# Designing a minibinder against a DUF317 domain-containing protein

The target is a DUF317 domain-containing protein from Streptomycetaceae.

Target sequence: MNWASWTTCGVFAGSGGVRTEEAGVVNGDLTVHTTWSDGQAEVAVQYSGASDWFTMAGSPVPCPSEEASRSFHQRVVEAVRTGGGSAVPVPHAVERDGAPAVE

Starting binder: SVIMRMRFEMESGIVVDIEIEPPNEEYGEEVEEFAKEIERLIKKYDSPEEIEKFMKAHQKAALRFARENDVTVTGSVRPIAKGENQ

Modelled complex:
């Protein structure tokens, strides 16, 4: 069974912070941790150096491969840097509902 | 815009990759010390039973390095993929 773990330290949340299941919105210097296994990615954030991890809102998400989880983790880190009460980014392209809109 | 990358392999079949985004090349000595710390942790915790301890220790070391040098550190831990040198 394949798995991967991705951890990024030194991530400062953007204005408005990030949304978590356990603690609401968190701000400040965060460590972002993504685990991938069994076709899913789960994201947790921690106030850097603390002991508690909080589940970032919207995770787990479908994630078909280790390579996809690397890209997803990078997008999560960028969402944290943006702030605005972000949840994890959507794994599919939601910017176009039904791509052939000319129907 | 250079990303410093390091790869380490554990005898237990685990690959550790570390990426550091320093603002310039003046962090060379600090990166060497960090790499030595990671190598020590690998030697200390290179067994299947101790992977969780390694992951916690390596995260702590990465956080310390990121804070002391004002950089971003990304670490990955994964088993050697099928088709890689097993």
């Amino acid at each position: 069974m394949n798995w991967a773990s991705w951890t990024t330290c030194g991530v400062f949340a953007g204005s408005g912070g990030v949304r978590t299941e356990e603690a609401g919105v968190v701000n400040g210097d965060l460590t972002v941790h993504t685990t991938w296994s069994d076709g899913q990615a789960e994201v947790a954030v921690q106030y850097s150096g603390a002991s508690d991890w909080f589940t970032m809102a919207g995770s787990p998400v479908p994630c078909p491969s280790e390579e996809a989880s690397r890209s997803f983790h990078q997008r999560v880190v960028e969402a944290v840097r943006t702030g605005g009460g972000s949840a994890v980014p959507v794994p599919h392209a939601v910017e176009r509902d039904g791509a052939p809109a000319v129907e | 815009s250079v990303i410093m990358r390091m790869r380490f392999e554990m005898e237990s079949g685990i690959v550790v990759d570390i990426e550091i985004e320093p603002p310039n090349e003046e962090y060379g000595e600090e990166v060497e010390e960090f790499a030595k710390e990671i190598e020590r942790l690998i030697k200390k915790y290179d067994s299947p039973e101790e992977i969780e301890k390694f992951m916690k220790a390596h995260q702590k070391a990465a956080l310390r390095f990121a804070r002391e040098n004002d950089v971003t550190v990304t670490g990955s831990v994964r088993p050697i993929a099928k088709g890689e040198n097993q």

All structures and binding effects here are computed predictions, with no experimental measurements behind them.

## Round 1

Problem: Is R67H/P79Y an upgrade on the starting binder?

Solution: No, it is a large predicted downgrade. H67 only grazes target S48, whereas arginine hydrogen-bonds to that residue's backbone and forms a salt bridge with target D29. In strand 3, Y79 still rests against target W3 and adds a backbone hydrogen bond to it. Losing proline's rigidity may outweigh that bond, but neither mutation is tested alone. The starting binder remains the current lead.

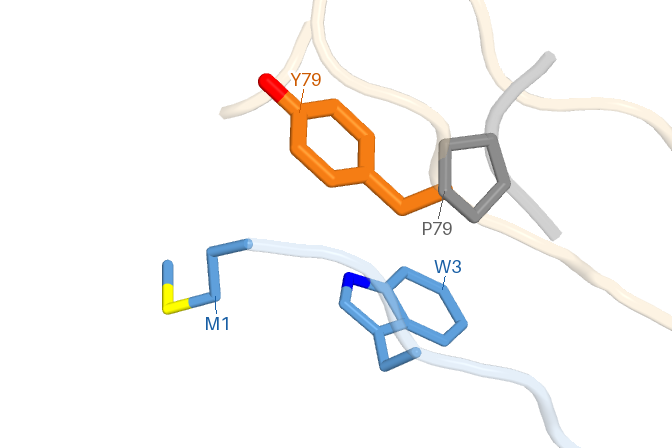
P79Y beside target M1 and W3, with the old side chain gray, the new one orange and target residues blue. The close-ups each come from a single predicted structure, whose polar contacts are dashed; a bond that most other predictions lack is treated as absent in the text.

## Round 2

Problem: Would the E19H/Q59V/P79V variant bind less well than the current lead?

Solution: Yes, it is predicted to bind far less well. In the lead, binder E19 pairs with target R70, Q59 hydrogen-bonds to target T7, and P79 lies against target W3. The mutations remove a negative charge, a polar amide and a rigid ring. The variant cannot be placed reliably on the target, so its contacts are unknown.

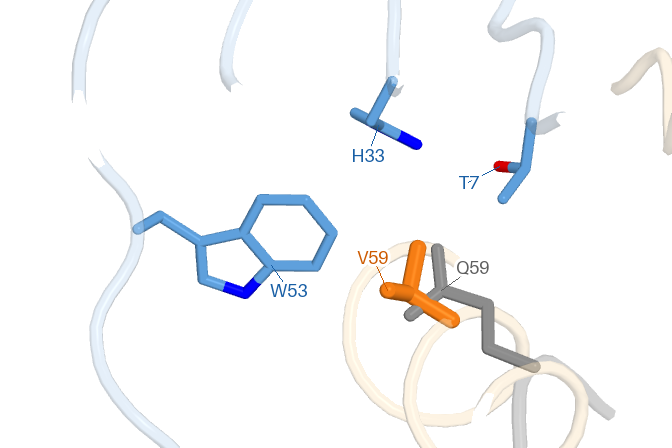
Q59V with target T7, H33 and W53.

## Round 3

Problem: Could G75L/V77I weaken the interaction with the target?

Solution: Unlikely; predicted binding stays similar, and the lead is unchanged. These strand 3 positions keep their backbone hydrogen bonds to target T7 and S5, respectively. L75 adds packing against target T7, while I77 meets target W3 as valine does. Strand pairing uses main-chain atoms, which may explain the tolerance for these larger aliphatic side chains.

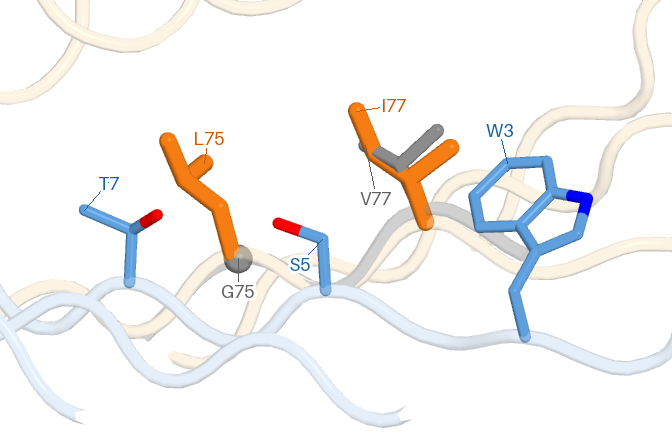
V77I and G75L with target W3, S5 and T7.

## Round 4

Problem: What is the verdict on A66R/R67G/V73A?

Solution: Highly detrimental, by prediction. In the lead, binder A66 sits against target C9, V73 pairs with that cysteine's backbone, and R67 reaches target D29 and S48. The variant has no dependable binding arrangement to inspect. Crowding from a long arginine in alanine's place is one possible cause.

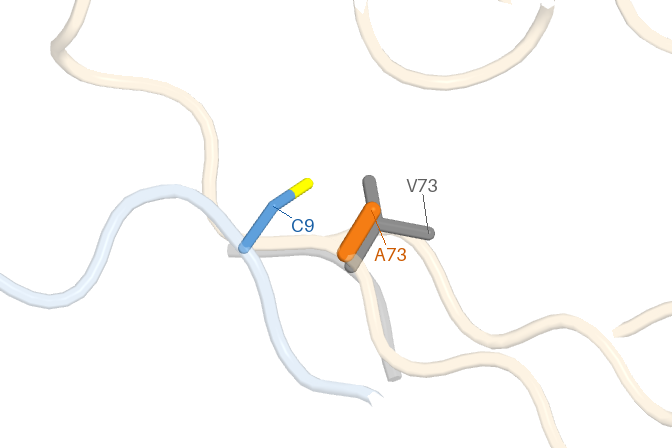
V73A beside target C9.

## Round 5

Problem: Is L63D/P79T an upgrade?

Solution: No, the prediction is a steep downgrade. In helix 2, D63 keeps leucine's contact with target C9, loses target S48 and hydrogen-bonds to target T31. Binder Q59 moves its hydrogen bond from target T7 to Q46 and gains packing against target W53. T79 stays on target W3 and adds hydrogen bonds to it and to target N2. These gains do not explain the decline; aspartate's short reach or the missing proline might.

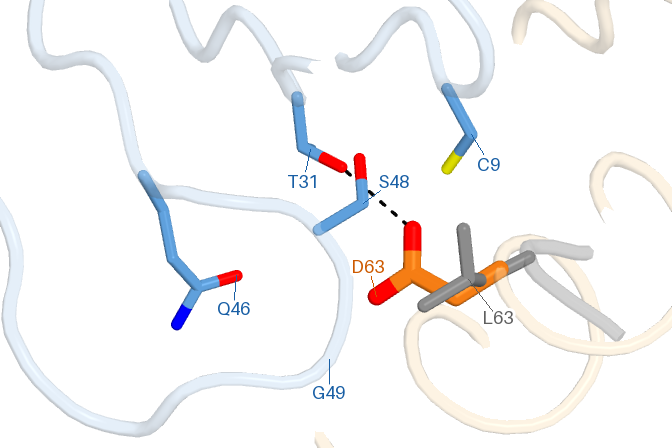
L63D with target C9, T31, Q46, S48 and G49.

## Round 6

Problem: Would the G75A/A81K variant bind less well than the current lead?

Solution: No, it is predicted to bind better, and both mutations carry forward. A75 preserves the backbone bond to target T7. Loop position 81, previously without a stable contact, now forms salt bridges with target E66 and E67. A lysine complementing this acidic patch is a plausible cause, though alanine may also steady the strand by replacing flexible glycine.

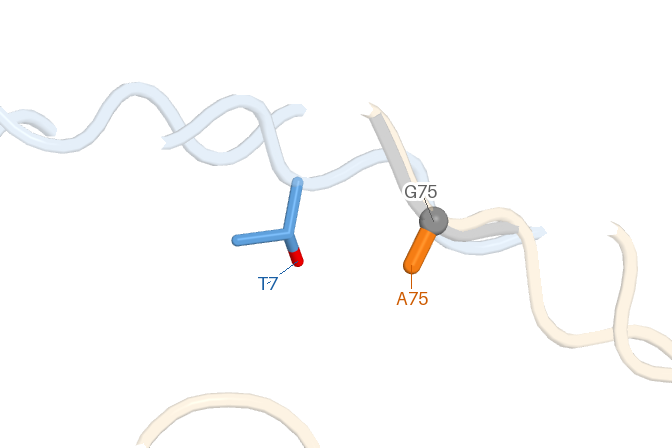
G75A beside target T7.

## Round 7

Problem: Could R5E/R67N/R78N weaken the interaction?

Solution: Yes, it is expected to weaken it greatly. R5E removes a positive charge near target R70, which looks helpful in isolation. However, N67 loses arginine's bonds to target D29 and S48. N78 still contacts target A4 but replaces the salt bridge to target E66 with a hydrogen bond and packing. Less positive charge facing the acidic patch may contribute to the loss.

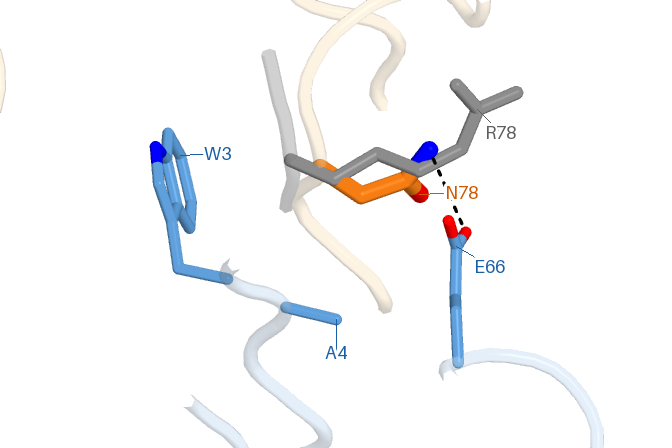
R78N with target W3, A4 and E66.

## Round 8

Problem: What is the verdict on I14F/K81N?

Solution: Detrimental to predicted binding. In strand 2, F14 lies against target W3 just as isoleucine does, while N81 gives up the salt bridges to target E66 and E67. The lost charge is the more visible explanation, although the bulkier phenylalanine could share the blame.

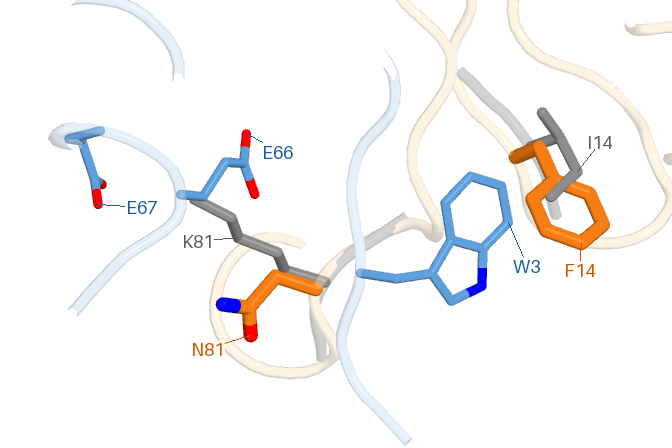
K81N and I14F with target W3, E66 and E67.

## Round 9

Problem: Is R67Y/V71W/V73R an upgrade?

Solution: No, it is a major computed downgrade. In the lead, binder R67 bonds to target D29 and S48, loop residue V71 brushes target C9 and G10, and V73 pairs with target C9. Larger side chains at 71 and 73 might disturb this end of the strand pairing, but the variant's placement is too uncertain to tell.

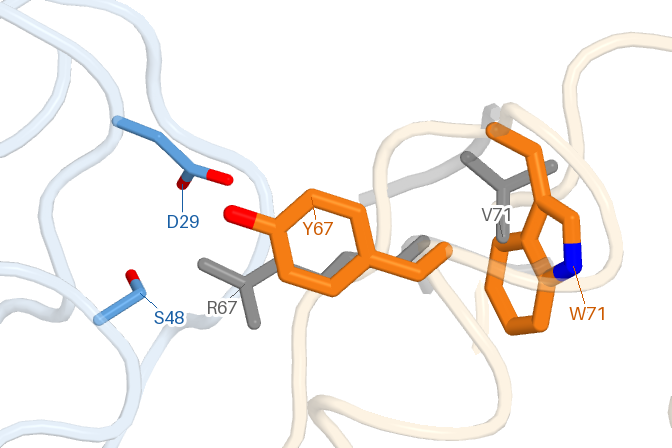
R67Y and V71W near target D29 and S48, with the variant laid onto the earlier design's pose.

## Round 10

Problem: Would the L63V/R78K variant bind less well than the current lead?

Solution: No, it is modelled to bind about as well, and the lead stays. V63 retains the packing against target C9 and S48, and K78 retains both the contact with target A4 and the salt bridge to target E66. Elsewhere, binder Q59 gains a hydrogen bond to target H33, while binder T72 and K81 lose their links to target R81 and E67, respectively. Conserving hydrophobicity and charge appears sufficient here.

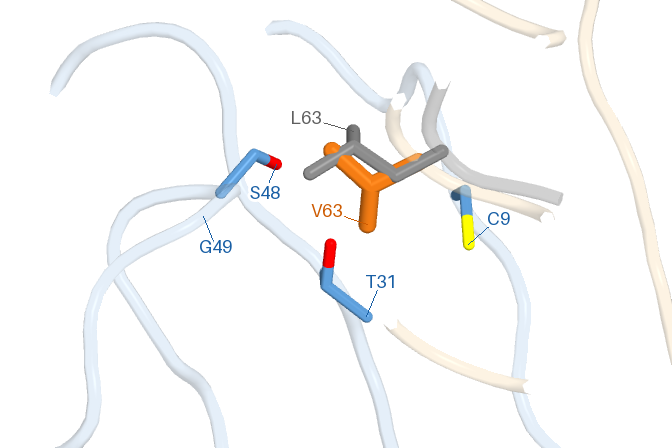
L63V with target C9, T31, S48 and G49.

## Round 11

Problem: Could A62I/V77Y weaken the interaction?

Solution: Yes, predicted binding falls sharply. I62 turns a glancing contact with target C9 into packing, and Y77 keeps valine's contacts with target W3 and S5. The losses lie elsewhere: binder Q59's packing against target T7, R67's hydrogen bond to target S48, and K81's salt bridge to target E67. This spread suggests that added bulk shifts the overall fit.

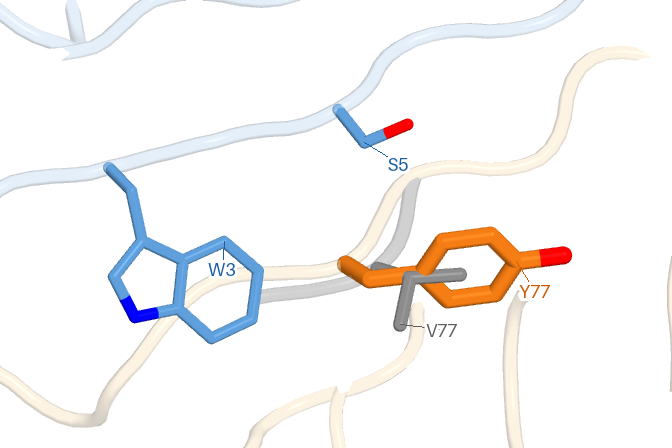
V77Y with target W3 and S5.

## Round 12

Problem: What is the verdict on M55S/T74S/R78F?

Solution: Strongly detrimental in the prediction. S55 loses methionine's faint contact with target S5, while S74 preserves the hydrogen bond to target T8. F78 still meets target A4 but cannot form a salt bridge with target E66. Binder A66 also loses target C9, and K81 loses target E67. Together with rounds 7 and 10, this suggests that position 78 benefits from a positive charge.

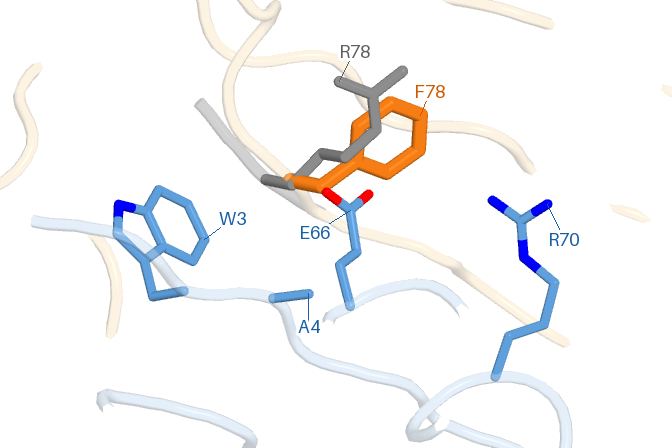
R78F with target W3, A4, E66 and R70.

## Round 13

Problem: Is E19S/R67G an upgrade?

Solution: No, it is more of a predicted sidegrade, and it is not kept. Neither new residue holds a stable contact, so the salt bridges to target R70 and D29 disappear, along with the hydrogen bond to target S48. These links seem dispensable, perhaps because water competes well for them. That shifts suspicion toward P79Y in round 1 and A66R/V73A in round 4.

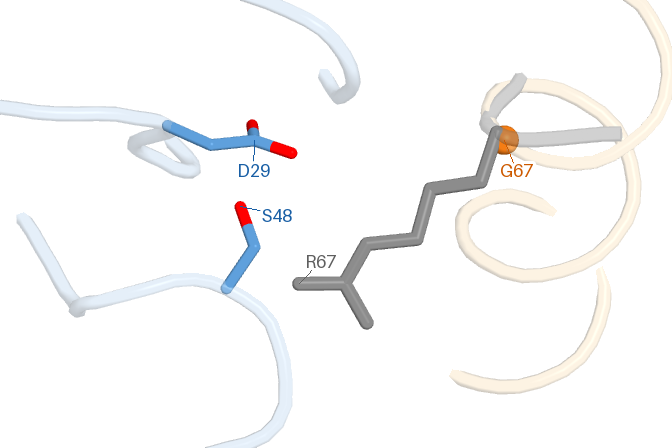
R67G with target D29 and S48.

## Round 14

Problem: Would the T72N/S76Y/P79N variant bind less well than the current lead?

Solution: Yes, far less well, as modelled. These strand 3 positions keep their respective partners, target R81, W6 and W3, and all add hydrogen bonds: N72 to target C9 and G10, Y76 to target E66, and N79 to target W3. Binder I51 also reaches target W3, and binder I80 and K81 engage target N2. However, K81 loses its salt bridges to target E66 and E67. That loss, or the replacement of proline, may outweigh the additions.

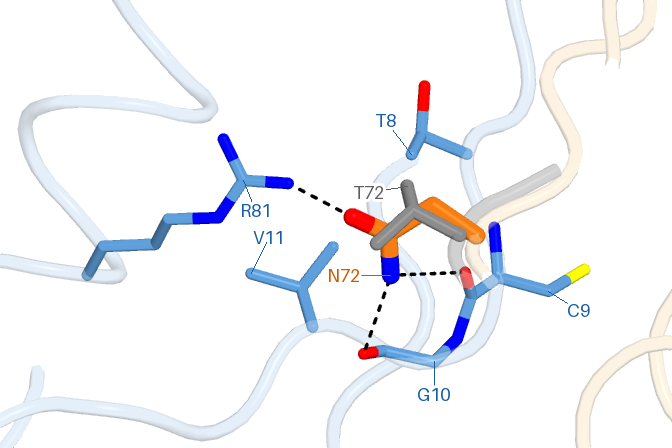
T72N with target T8, C9, G10, V11 and R81.

## Round 15

Problem: Could I14E/E21R/R67Y weaken the interaction?

Solution: Yes, a much weaker interaction is predicted. R21 loses a marginal contact with target R81, and Y67 loses the bonds to target D29 and S48, which round 13 suggests are expendable. E14 still lies against target W3, but puts a carboxylate where a hydrocarbon meets the indole ring. The cost of shielding that charge from water is a plausible, unisolated cause.

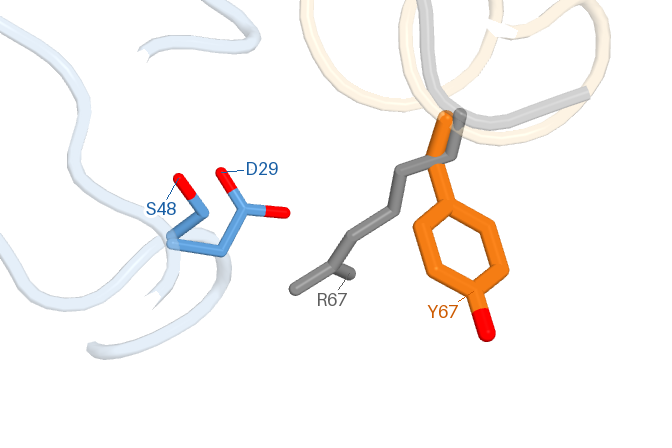
R67Y with target D29 and S48.

## Round 16

Problem: What is the verdict on N24V/V31I/L63E?

Solution: Beneficial, by prediction, and all three mutations join the current lead. E63 keeps leucine's packing against target C9 and S48 while hydrogen-bonding to target T31 and the backbone of target G49. Binder Q59 leaves target T7 for target T31, Q46 and W53, and binder R67 loses its salt bridge to target D29.

Glutamate's extra methylene may let it combine packing and polar bonds better than the aspartate of round 5, although that variant also lacks P79. Binder positions 24, in a loop, and 31, in helix 1, have no stable target contact before or after, but could help through the fold.

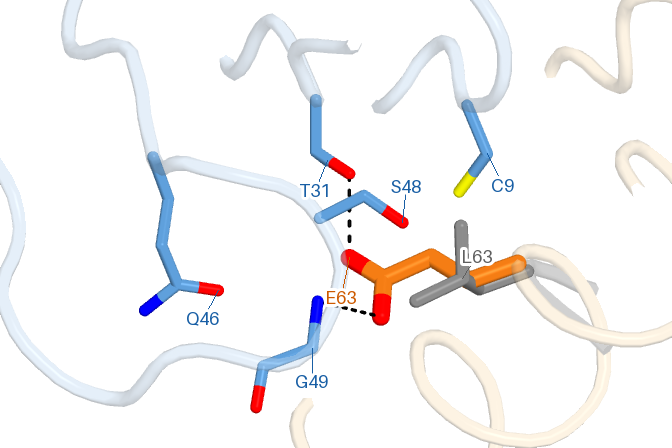
L63E with target C9, T31, Q46, S48 and G49.

## Round 17

Problem: Is I51L/H58Q an upgrade?

Solution: Yes, it is a predicted upgrade, and both helix 2 mutations are kept. L51 settles against target W3, which isoleucine does not consistently reach in the previous lead, while Q58 gives up a light contact with target T7. Leucine's different branching may cover the tryptophan better, though the mutations are not tested separately.

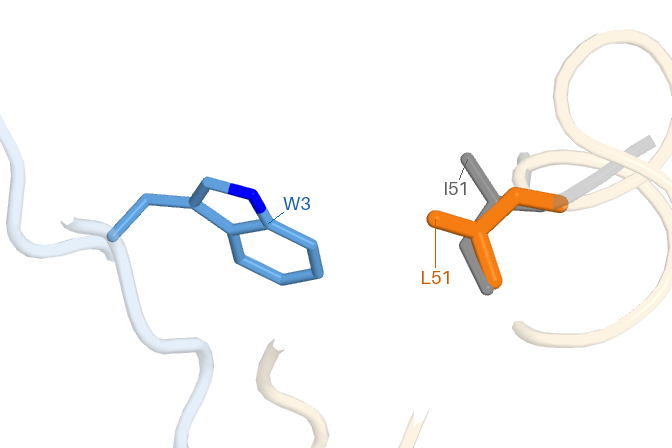
I51L beside target W3.

## Round 18

Problem: Would the E63H/R78S/K81L variant bind less well than the current lead?

Solution: Yes, it is expected to bind far less well, so the lead stands. H63 keeps its packing but trades hydrogen bonds to target T31 and G49 for a bond to target D29. Binder Q59 returns from target T31 and Q46 to T7, binder A62 loses target C9, and binder T72 regains target R81. S78 and L81 both lose salt bridges to target E66. Disruption at either site could explain the drop.

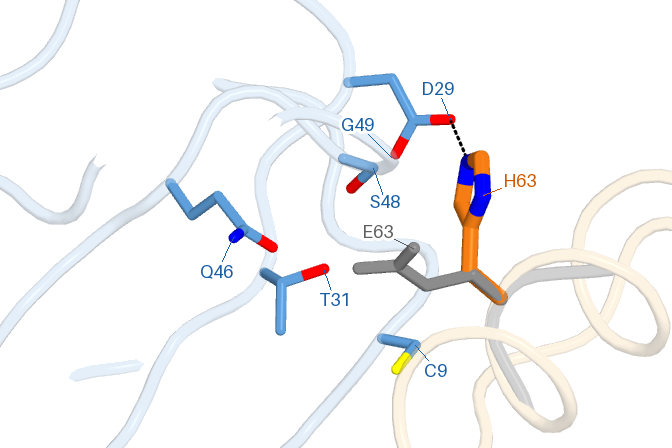
E63H with target C9, D29, T31, Q46, S48 and G49.

## What this target wants from a binder

The best design is the round 17 variant, carrying N24V/V31I/I51L/H58Q/L63E/G75A/A81K. It is predicted to bind far better than the starting binder, with a confidently modelled interface.

Final binder: SVIMRMRFEMESGIVVDIEIEPPVEEYGEEIEEFAKEIERLIKKYDSPEELEKFMKAQQKAAERFARENDVTVTASVRPIKKGENQ

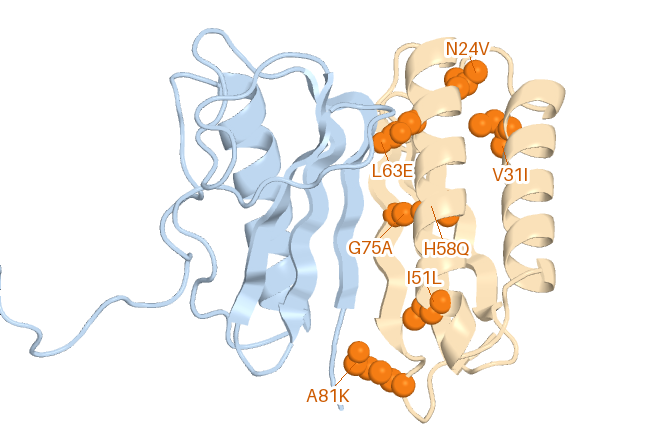
The final complex, with the target pale blue, the binder pale orange and side chains that differ from the start as orange spheres.

The predictions favor a binder strand whose positions 73, 75 and 77 pair with the backbone of target C9, T7 and S5. Small or aliphatic side chains suit these positions, while binder T74 and S76 meet target T8 and W6. Around target W3, the favored surface is nonpolar, built from binder I14, L51, V77 and P79.

They also favor positive side chains at binder positions 78 and 81, facing target E66. On helix 2, small A62 and A66 fit against target C9, E63 combines packing with hydrogen bonds to target T31 and G49, and Q59 offers an amide to target Q46. The salt bridges from binder E19 and R67 appear optional.

Because every round combines mutations, these preferences are inferences. The predictions argue against replacing binder P79, removing the positive charge at 78 or 81, placing a charge at 14, or adding much bulk at 62, 66, 73 or 77. They favor preserving the strand pairing, the tryptophan cover and the charge match over simply adding hydrogen bonds.